The target was a calcineurin-like phosphoesterase domain-containing protein from a Chloroflexota bacterium, possibly a single domain of it: MHKTLVVGDIHGCYAEFQDLLDRAALGAGDRIVAVGDIVDRGPESPRVLEFFRERPNAATIMGNHERKHVRAFRGAIPPAPSQVIARAQIGDIDYPGAVEWMAGLPRALDLPDALIVHGFWEPGVALEDQRDVVLIGTMTGETYIEDNYPRPWWANYDGDKPLIVGHHNYTKTDAPLIYADRVYGIDTGCVYGGALTGLILPDFRIVSVPSRGDHWAALKAQSIRSGLIDPE

The starting binder was a 116-residue nanobody: QVQLVESGGGLVQPGGRLRLSCAASGFFFEVIDMQWYRQSPGTERELVAAITGVKGKIDYGDSVKGRFTISRDNAKTTVYLEMNSLKPEDTATYYCSARYFDLEYWGRGTQVTVSS

This is the structural model for those sequences.
Amino acid sequence: MHKTLVVGDIHGCYAEFQDLLDRAALGAGDRIVAVGDIVDRGPESPRVLEFFRERPNAATIMGNHERKHVRAFRGAIPPAPSQVIARAQIGDIDYPGAVEWMAGLPRALDLPDALIVHGFWEPGVALEDQRDVVLIGTMTGETYIEDNYPRPWWANYDGDKPLIVGHHNYTKTDAPLIYADRVYGIDTGCVYGGALTGLILPDFRIVSVPSRGDHWAALKAQSIRSGLIDPE
Amino acid sequence: QVQLVESGGGLVQPGGRLRLSCAASGFFFEVIDMQWYRQSPGTERELVAAITGVKGKIDYGDSVKGRFTISRDNAKTTVYLEMNSLKPEDTATYYCSARYFDLEYWGRGTQVTVSS
């Protein structure tokens, strides 16, 4: 019986991700899956990206930040400061391949013990018919859910399995959102100085490590000083 | 460690059927694309069938369309090849492969011989 560690929004926080792996004490044959948003804002997006690209026992779904890289590279939107910085970290030679890899990511993972989605869920809709913008958690998807369904959205979840999501730190603390045994929101704001939270399946055991600091504030300030991005 | 193990090969008469299995371990199987290739002595490996991980999209080589069926069982981390209406030209070593983007893995193969 193999364990699966589900990891909240890493956002380039490679050191904390390694701390979490150490705390989870995974063995041979265990699996790792991220809820998306593995890149942007943090100091080491390339190292996190490499981890998931090169390990056959590790996977991630697409978060809204991976989608933004794809759309910006294809000319559909201008890159935000966090994408400009992450592109510079990855480098021009490697970036097109990294974007193609991100473009191929699944929008959800239906595992034996849980369904993994980055953003939101539309009740009354089968997984295969869910809107990509809802699953990924784009601004359009968030607005659609908020306009059409009672709040909070997780109270409407009607799937057969527990749902695990990232995208927002719903508790605004270092603790994950736990809505009964139905919905787990495991973004705990690591890149902003909170915590990196994991959930070990099949037992749904919470594991977490503290963030090492407000990485986004530091990286943004450094990038403004270097001229890579403009002041707000 | 990753591993792919084929089974189900053997000797069968023309018109017969076989079911090949490929058990995968060490993979996040739900996201891995799986393929069957075959190779006869003196030839290059040819694609027989493929099935993607996430969407389950299926593709077949022209010479096996309508006769072979690929499927996967994510709970058992296994991919299958149902081979019907077998012909002598289907005689080959059949290899299972797993692909995750640029990463590619191969099994050791299983022999299928179609002969009267």
């Amino acid at each position: 019986m193999h364990k699966t560690l589900v990891v909240g929004d890493i956002h380039g926080c490679y050191a904390e991700f390694q701390d979490l792996l150490d705390r989870a004490a995974l063995g041979a044959g265990d699996r790792i899956v991220a809820v998306g948003d593995i890149v942007d804002r943090g100091p080491e997006s390339p190292r996190v990206l490499e981890f998931f690209r090169e390990r056959p026992n590790a996977a991630t779904i697409m978060g809204n930040h991976e989608r933004k890289h794809v759309r910006a590279f294809r000319g559909a939107i201008p890159p935000a400061p966090s994408q400009v910085i992450a592109r510079a970290q990855i480098g021009d030679i490697d970036y097109p391949g990294a974007v193609e890899w991100m473009a191929g990511l699944p929008r959800a993972l239906d595992l034996p013990d849980a369904l993994i989605v980055h953003g939101f869920w539309e009740p009354g809709v089968a997984l295969e018919d869910q809107r990509d913008v809802v699953l990924i958690g784009t601004m359009t998807g968030e607005t659609y859910i908020e306009d059409n369904y009672p709040r909070p959205w997780w109270a409407n979840y009607d799937g057969d399995k527990p749902l695990i999501v990232g995208h927002h730190n719903y508790t605004k603390t270092d603790a994950p959102l736990i809505y009964a045994d139905r919905v787990y929101g495991i973004d705990t704001g690591c890149v902003y100085g909170g915590a990196l939270t994991g959930l070990i399946l099949p037992d749904f055991r919470i594991v977490s490590v503290p963030s090492r600091g407000d990485h986004w504030a530091a990286l943004k300030a450094q990038s403004i000083r270097s001229g890579l991005i403009d002041p707000e | 460690q990753v591993q792919l193990v084929e089974s189900g090969g053997g000797l069968v008469q023309p018109g017969g059927r076989l079911r090949l299995s490929c058990a995968a371990s060490g993979f996040f199987f739900e996201v891995i694309d799986m393929q069957w290739y075959r190779q006869s002595p003196g030839t290059e490996r040819e694609l027989v069938a493929a099935i993607t991980g996430v969407k389950g999209k299926i593709d077949y080589g022209d010479s096996v369309k309508g006769r072979f069926t690929i499927s996967r069982d994510n709970a058992k981390t296994t991919v299958y090849l149902e081979m019907n209406s077998l012909k002598p030209e289907d005689t080959a070593t059949y290899y299972c492969s797993a692909r995750y983007f640029d990463l590619e893995y191969w099994g050791r193969g299983t022999q299928v011989t179609v002969s009267s």

The site combined target strands carrying Arg31 to Val33, Ala58 to Thr60, Leu109 and Leu111 with a helix end and loop at Arg53 to Asn57, and another at Trp101 to Pro106. Much of this surface was nonpolar, with charges at Arg31, Arg53 and Glu54. Numbering runs sequentially along each chain and follows no antibody scheme. All structures and binding outcomes here were computed, and none was measured.

## Step 1: Phe28Tyr and Phe101Lys

The binder's Phe28, in CDR1, lay against target Arg31 to Val33, Asn57 to Ala59 and Leu111, with a backbone-to-backbone hydrogen bond to Pro56. Phe101, in CDR3, rested on target Trp101 and Gly104. The predicted effect of mutating them to tyrosine and lysine, respectively, was strongly unfavorable for binding.

The variant could not be placed reliably on the target. A hydroxyl and a charge may both have been costly on largely nonpolar surfaces, but their effects could not be separated.

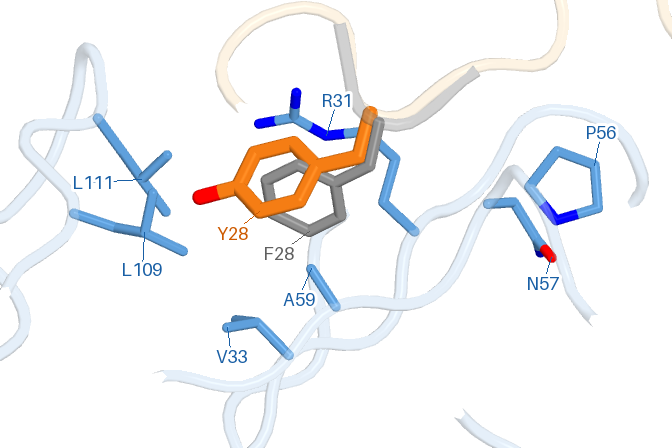
Phe28Tyr overlaid on the earlier pose, with the old side chain gray, the new one orange, and target residues including Arg31, Val33 and Leu111 blue. Dashes in these pictures mark polar contacts in a single prediction; some don't hold up in repeat predictions, and the text doesn't count them.

## Step 2: Gly56Ser and Glu104Gly

Neither of these binder residues, Gly56 in CDR2 or Glu104 in CDR3, had a lasting contact with the target. With Gly56Ser and Glu104Gly in place, predicted binding rose, and this became the best design so far.

The new residues made no consistent contacts either, so direct interactions did not explain the gain. A change in loop shape was one possibility. Both mutations were carried forward.

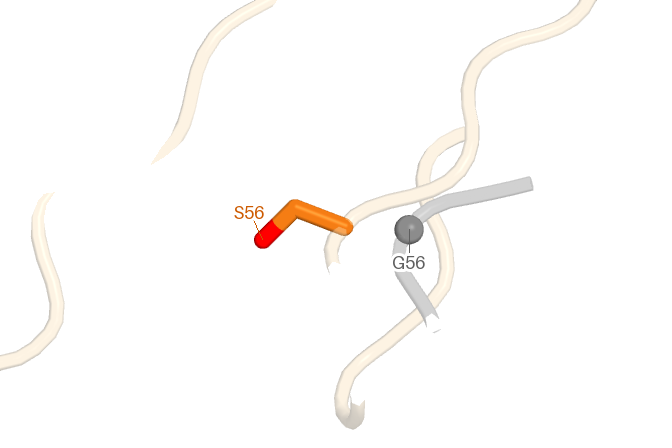
Gly56Ser in the binder, with no target residue near enough to be drawn.

## Step 3: Leu103Ala

Leu103Ala shortened a CDR3 side chain that had leaned on target Glu54. Modelled binding strength seemed far lower than for the best design so far.

No dependable bound arrangement emerged. Although glutamate is charged at its tip, its methylene groups offer a packing surface, and alanine was probably too short to reach it.

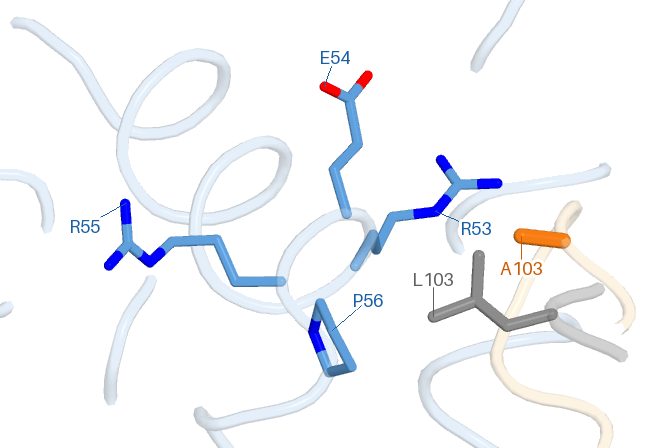
Leu103Ala beside target Arg53, Glu54, Arg55 and Pro56.

## Step 4: Phe28Gln and Tyr100Met

Phe28Gln replaced the CDR1 ring, which by now also reached target Thr4. Tyr100Met replaced a CDR3 residue that only grazed target Ala58 to Thr60. The model said the pair greatly weakened the interface.

The binder's position became uncertain. Polar glutamine was plausibly a poor substitute for a flat hydrophobic ring, though losing Tyr100 could also have mattered.

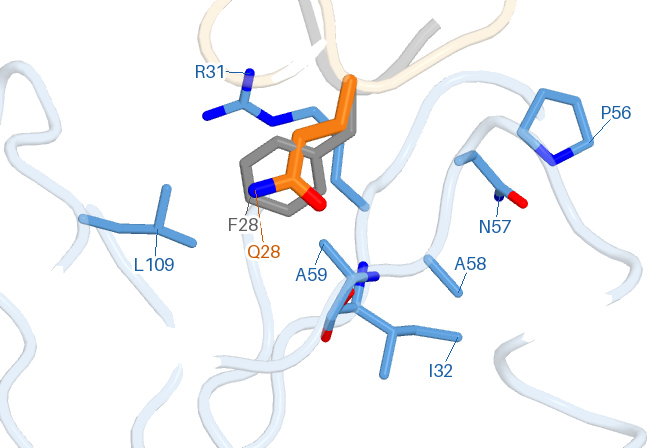
Phe28Gln overlaid on the earlier pose, near target Arg31, Ile32, Pro56 and Ala59.

## Step 5: Asp102Gly

Asp102Gly removed a CDR3 side chain from a position that only brushed target Arg53. The computed effect on binding was very unfavorable.

The model found no convincing complex, a larger loss than such a light contact would suggest. Aspartate may have supplied a useful negative charge near the arginine, or glycine may have loosened the loop.

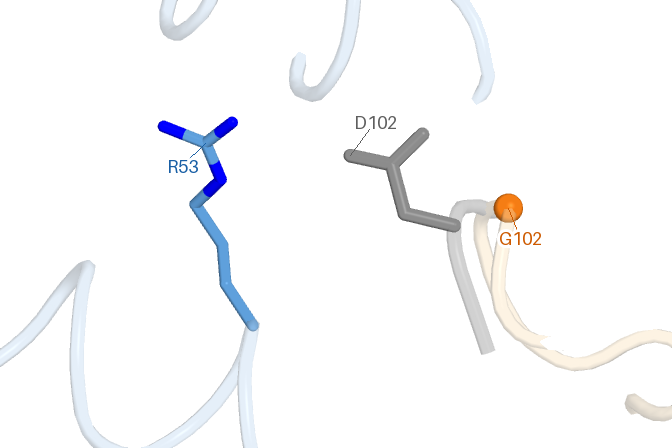
Asp102Gly overlaid on the earlier pose, next to target Arg53.

## Step 6: Ile58Pro and Asp102Lys

The binder's Ile58, in CDR2, had no regular target partner, while Asp102 sat at the edge of target Arg53. With proline and lysine in their places, expected binding fell sharply.

The new contacts could not be assigned. Lysine might have been repelled by Arg53, and both replacements of Asp102 removed its negative charge. However, proline could have distorted the binder's backbone independently.

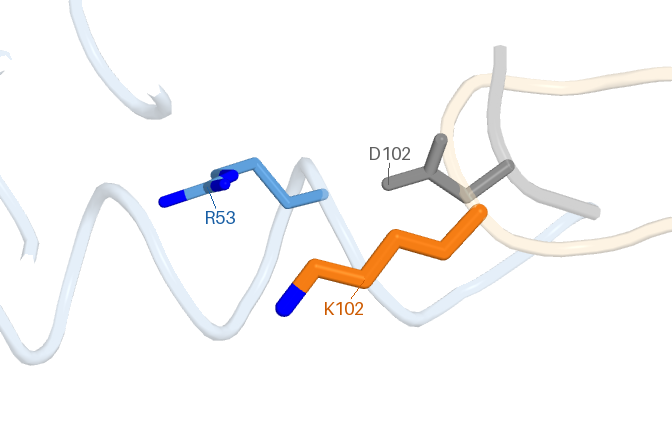
Asp102Lys beside target Arg53.

## Step 7: Val54Gly

Val54Gly stripped the side chain from the CDR2 residue that sat against target Pro106. Predicted binding came out much weaker than for the best design so far.

The variant had no well-defined position on the target. Valine against a proline ring makes a compact hydrophobic contact, and losing it probably cost CDR2 its foothold.

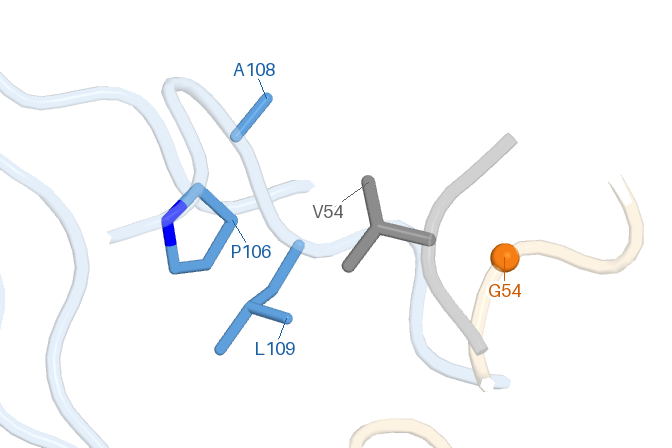
Val54Gly with target Pro106, Ala108 and Leu109.

## Step 8: Phe28Tyr and Tyr100Lys

Phe28Tyr again added a hydroxyl to the ring lying across the target's strands, while Tyr100Lys introduced a charge near target Ala58 to Thr60. According to the model, the interface was severely weakened.

No trustworthy pose remained. Two losses sharing Phe28Tyr suggested that the hydroxyl fitted poorly, but each variant also carried a new lysine that could have been responsible.

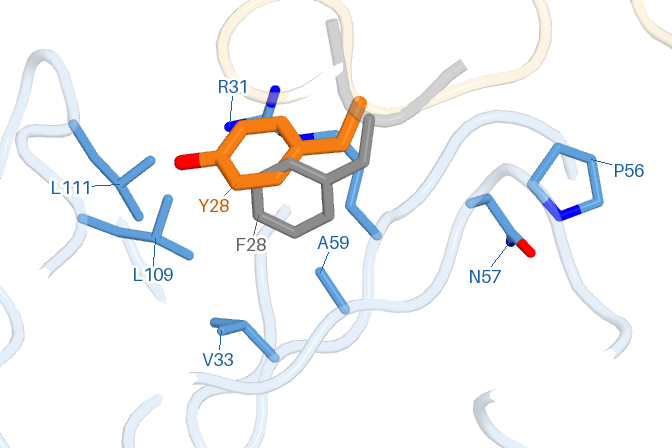
Phe28Tyr overlaid on the earlier pose, among target Arg31, Val33, Pro56, Ala59 and Leu111.

## Step 9: Phe28Lys and Glu30Tyr

Phe28Lys swapped the same ring for a charged chain. Glu30Tyr replaced a CDR1 residue that formed a salt bridge with target Arg31 and touched Leu111. Together they were predicted to be highly unfavorable for binding.

The model could not settle the binder on the site. Removing an acid and adding a base near Arg31 probably worsened the electrostatics, on top of any lost ring packing. Neither mutation was tested alone.

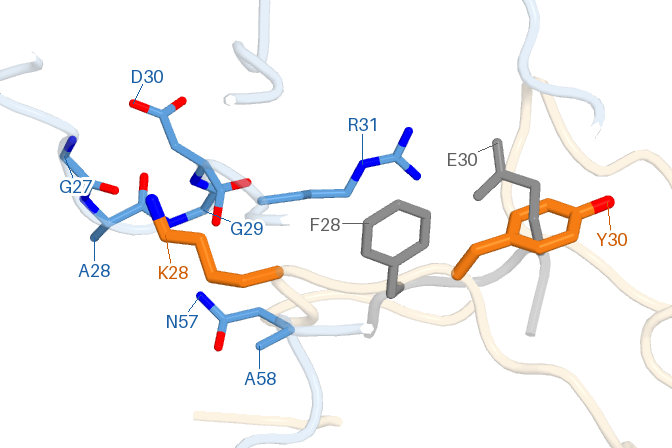
Phe28Lys and Glu30Tyr overlaid on the earlier pose, near target Asp30, Arg31, Asn57 and Ala58.

## Step 10: Leu103Tyr and Tyr105Asn

In CDR3, Leu103 contacted target Glu54 and Tyr105 skimmed target Pro56. With Leu103Tyr and Tyr105Asn in place, computed binding dropped steeply.

The bound geometry was unresolved. Tyrosine may have been too bulky for the leucine's space, or asparagine too small and polar to replace a ring beside proline.

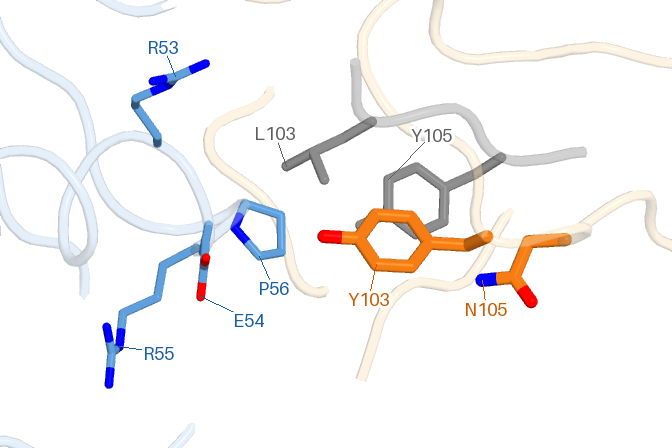
Leu103Tyr and Tyr105Asn overlaid on the earlier pose, beside target Arg53 to Pro56.

## Step 11: Leu103Ile and Tyr105Leu

Leu103Ile and Tyr105Leu put aliphatic side chains at the same two positions, facing target Glu54 and Pro56. Modelled binding strength appeared far below that of the best design so far.

Again, no reliable contacts could be read. Hydrophobicity alone seemed insufficient: isoleucine branches closer to the backbone than leucine, and leucine lacks tyrosine's flat face. Either difference could have mattered.

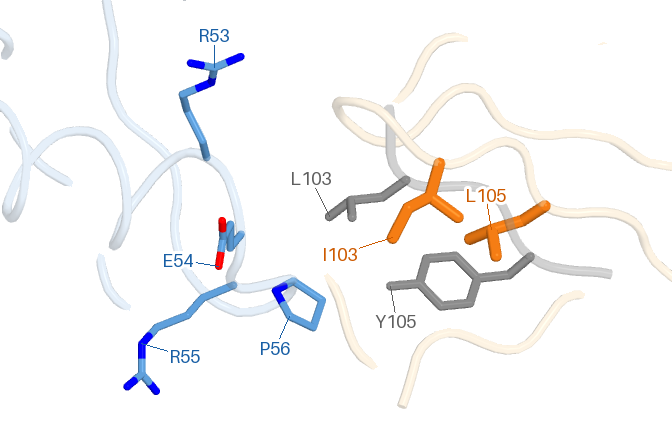
Leu103Ile and Tyr105Leu beside target Arg53 to Pro56.

## Step 12: Val31Trp

Val31Trp enlarged a CDR1 residue nestled against target Ala59 and Leu109. The model indicated a much weaker interface.

It gave no clear placement for the variant. Valine probably filled the available room already, so an indole would have pushed the surfaces apart.

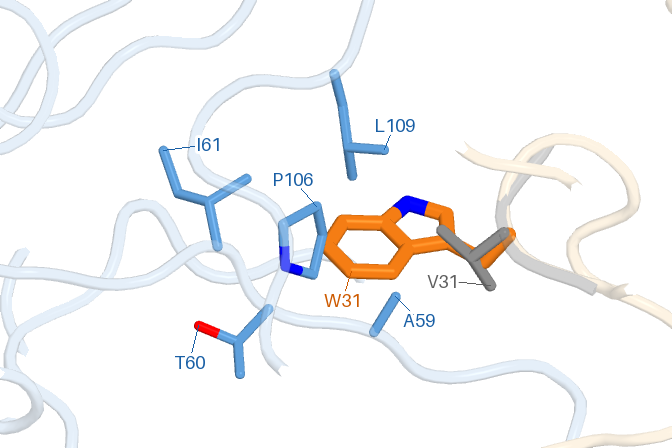
Val31Trp overlaid on the earlier pose, with target Ala59, Thr60, Ile61, Pro106 and Leu109.

## Step 13: Ile32Tyr

Ile32Tyr changed a binder CDR1 residue that had no persistent contact with the target. The predicted effect was favorable for binding, and the mutation joined Gly56Ser and Glu104Gly in the best design so far.

Tyr32 formed a hydrogen bond to the backbone of target Pro56. Proline has no backbone NH, so the long side chain presumably delivered its hydroxyl to the carbonyl oxygen, adding an interaction beside the existing ones.

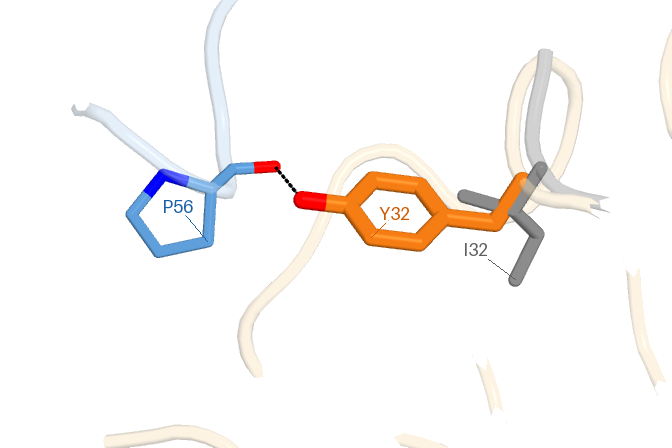
Ile32Tyr with target Pro56.

## Step 14: Tyr32Leu

Tyr32Leu replaced the tyrosine that had just bonded to target Pro56. With leucine in place, predicted binding fell, so tyrosine was kept.

Leu32 made no stable contact with the target. Neither isoleucine nor leucine can form a side-chain hydrogen bond, which supported a role for the hydroxyl, although the ring could also have contributed.

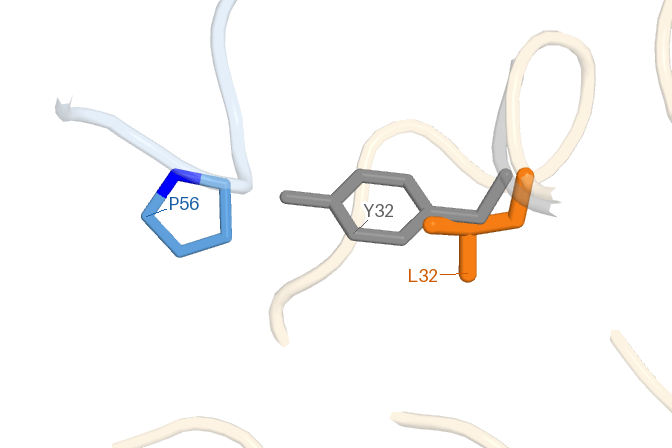
Tyr32Leu with target Pro56.

## The final design and what the target wants

The best design overall came from step 13 and carried Ile32Tyr, Gly56Ser and Glu104Gly: QVQLVESGGGLVQPGGRLRLSCAASGFFFEVYDMQWYRQSPGTERELVAAITGVKSKIDYGDSVKGRFTISRDNAKTTVYLEMNSLKPEDTATYYCSARYFDLGYWGRGTQVTVSS

It was predicted to bind far better than the starting nanobody, with moderate confidence in the modelled interface.

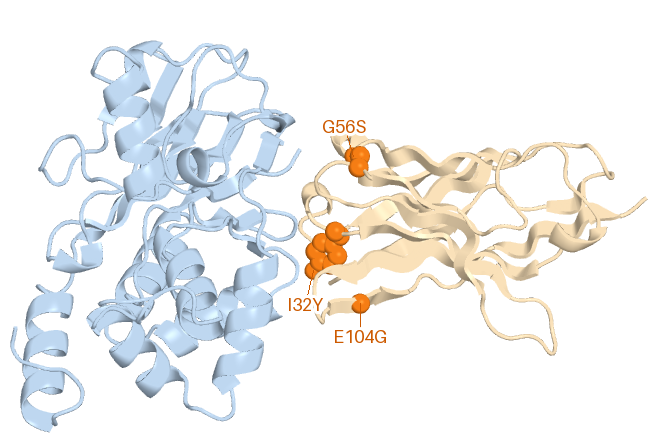
The whole final complex, with the target pale blue, the binder pale orange, and the mutations Ile32Tyr, Gly56Ser and Glu104Gly as orange spheres.

The predictions favored a closely fitted, mostly hydrophobic surface with a few well-placed polar groups. In CDR1, that meant phenylalanine at 28 across the target's strands, an acid at 30 facing target Arg31, a small nonpolar residue at 31, and tyrosine at 32 reaching the backbone of target Pro56. The binder's Val2, Phe27 and Tyr105 surrounded that same proline. Elsewhere, binder Val54 covered target Pro106, Phe101 lay on target Trp101, Gly104 and Leu105, and Leu103 met target Glu54.

The clearest things to avoid, each shown by a single mutation, were trimming binder Val54, Asp102 or Leu103, putting tryptophan at 31, and making 32 aliphatic. The predictions also favored keeping Glu30 and the original rings at 28, 100, 101 and 105, although that evidence came only from paired mutations.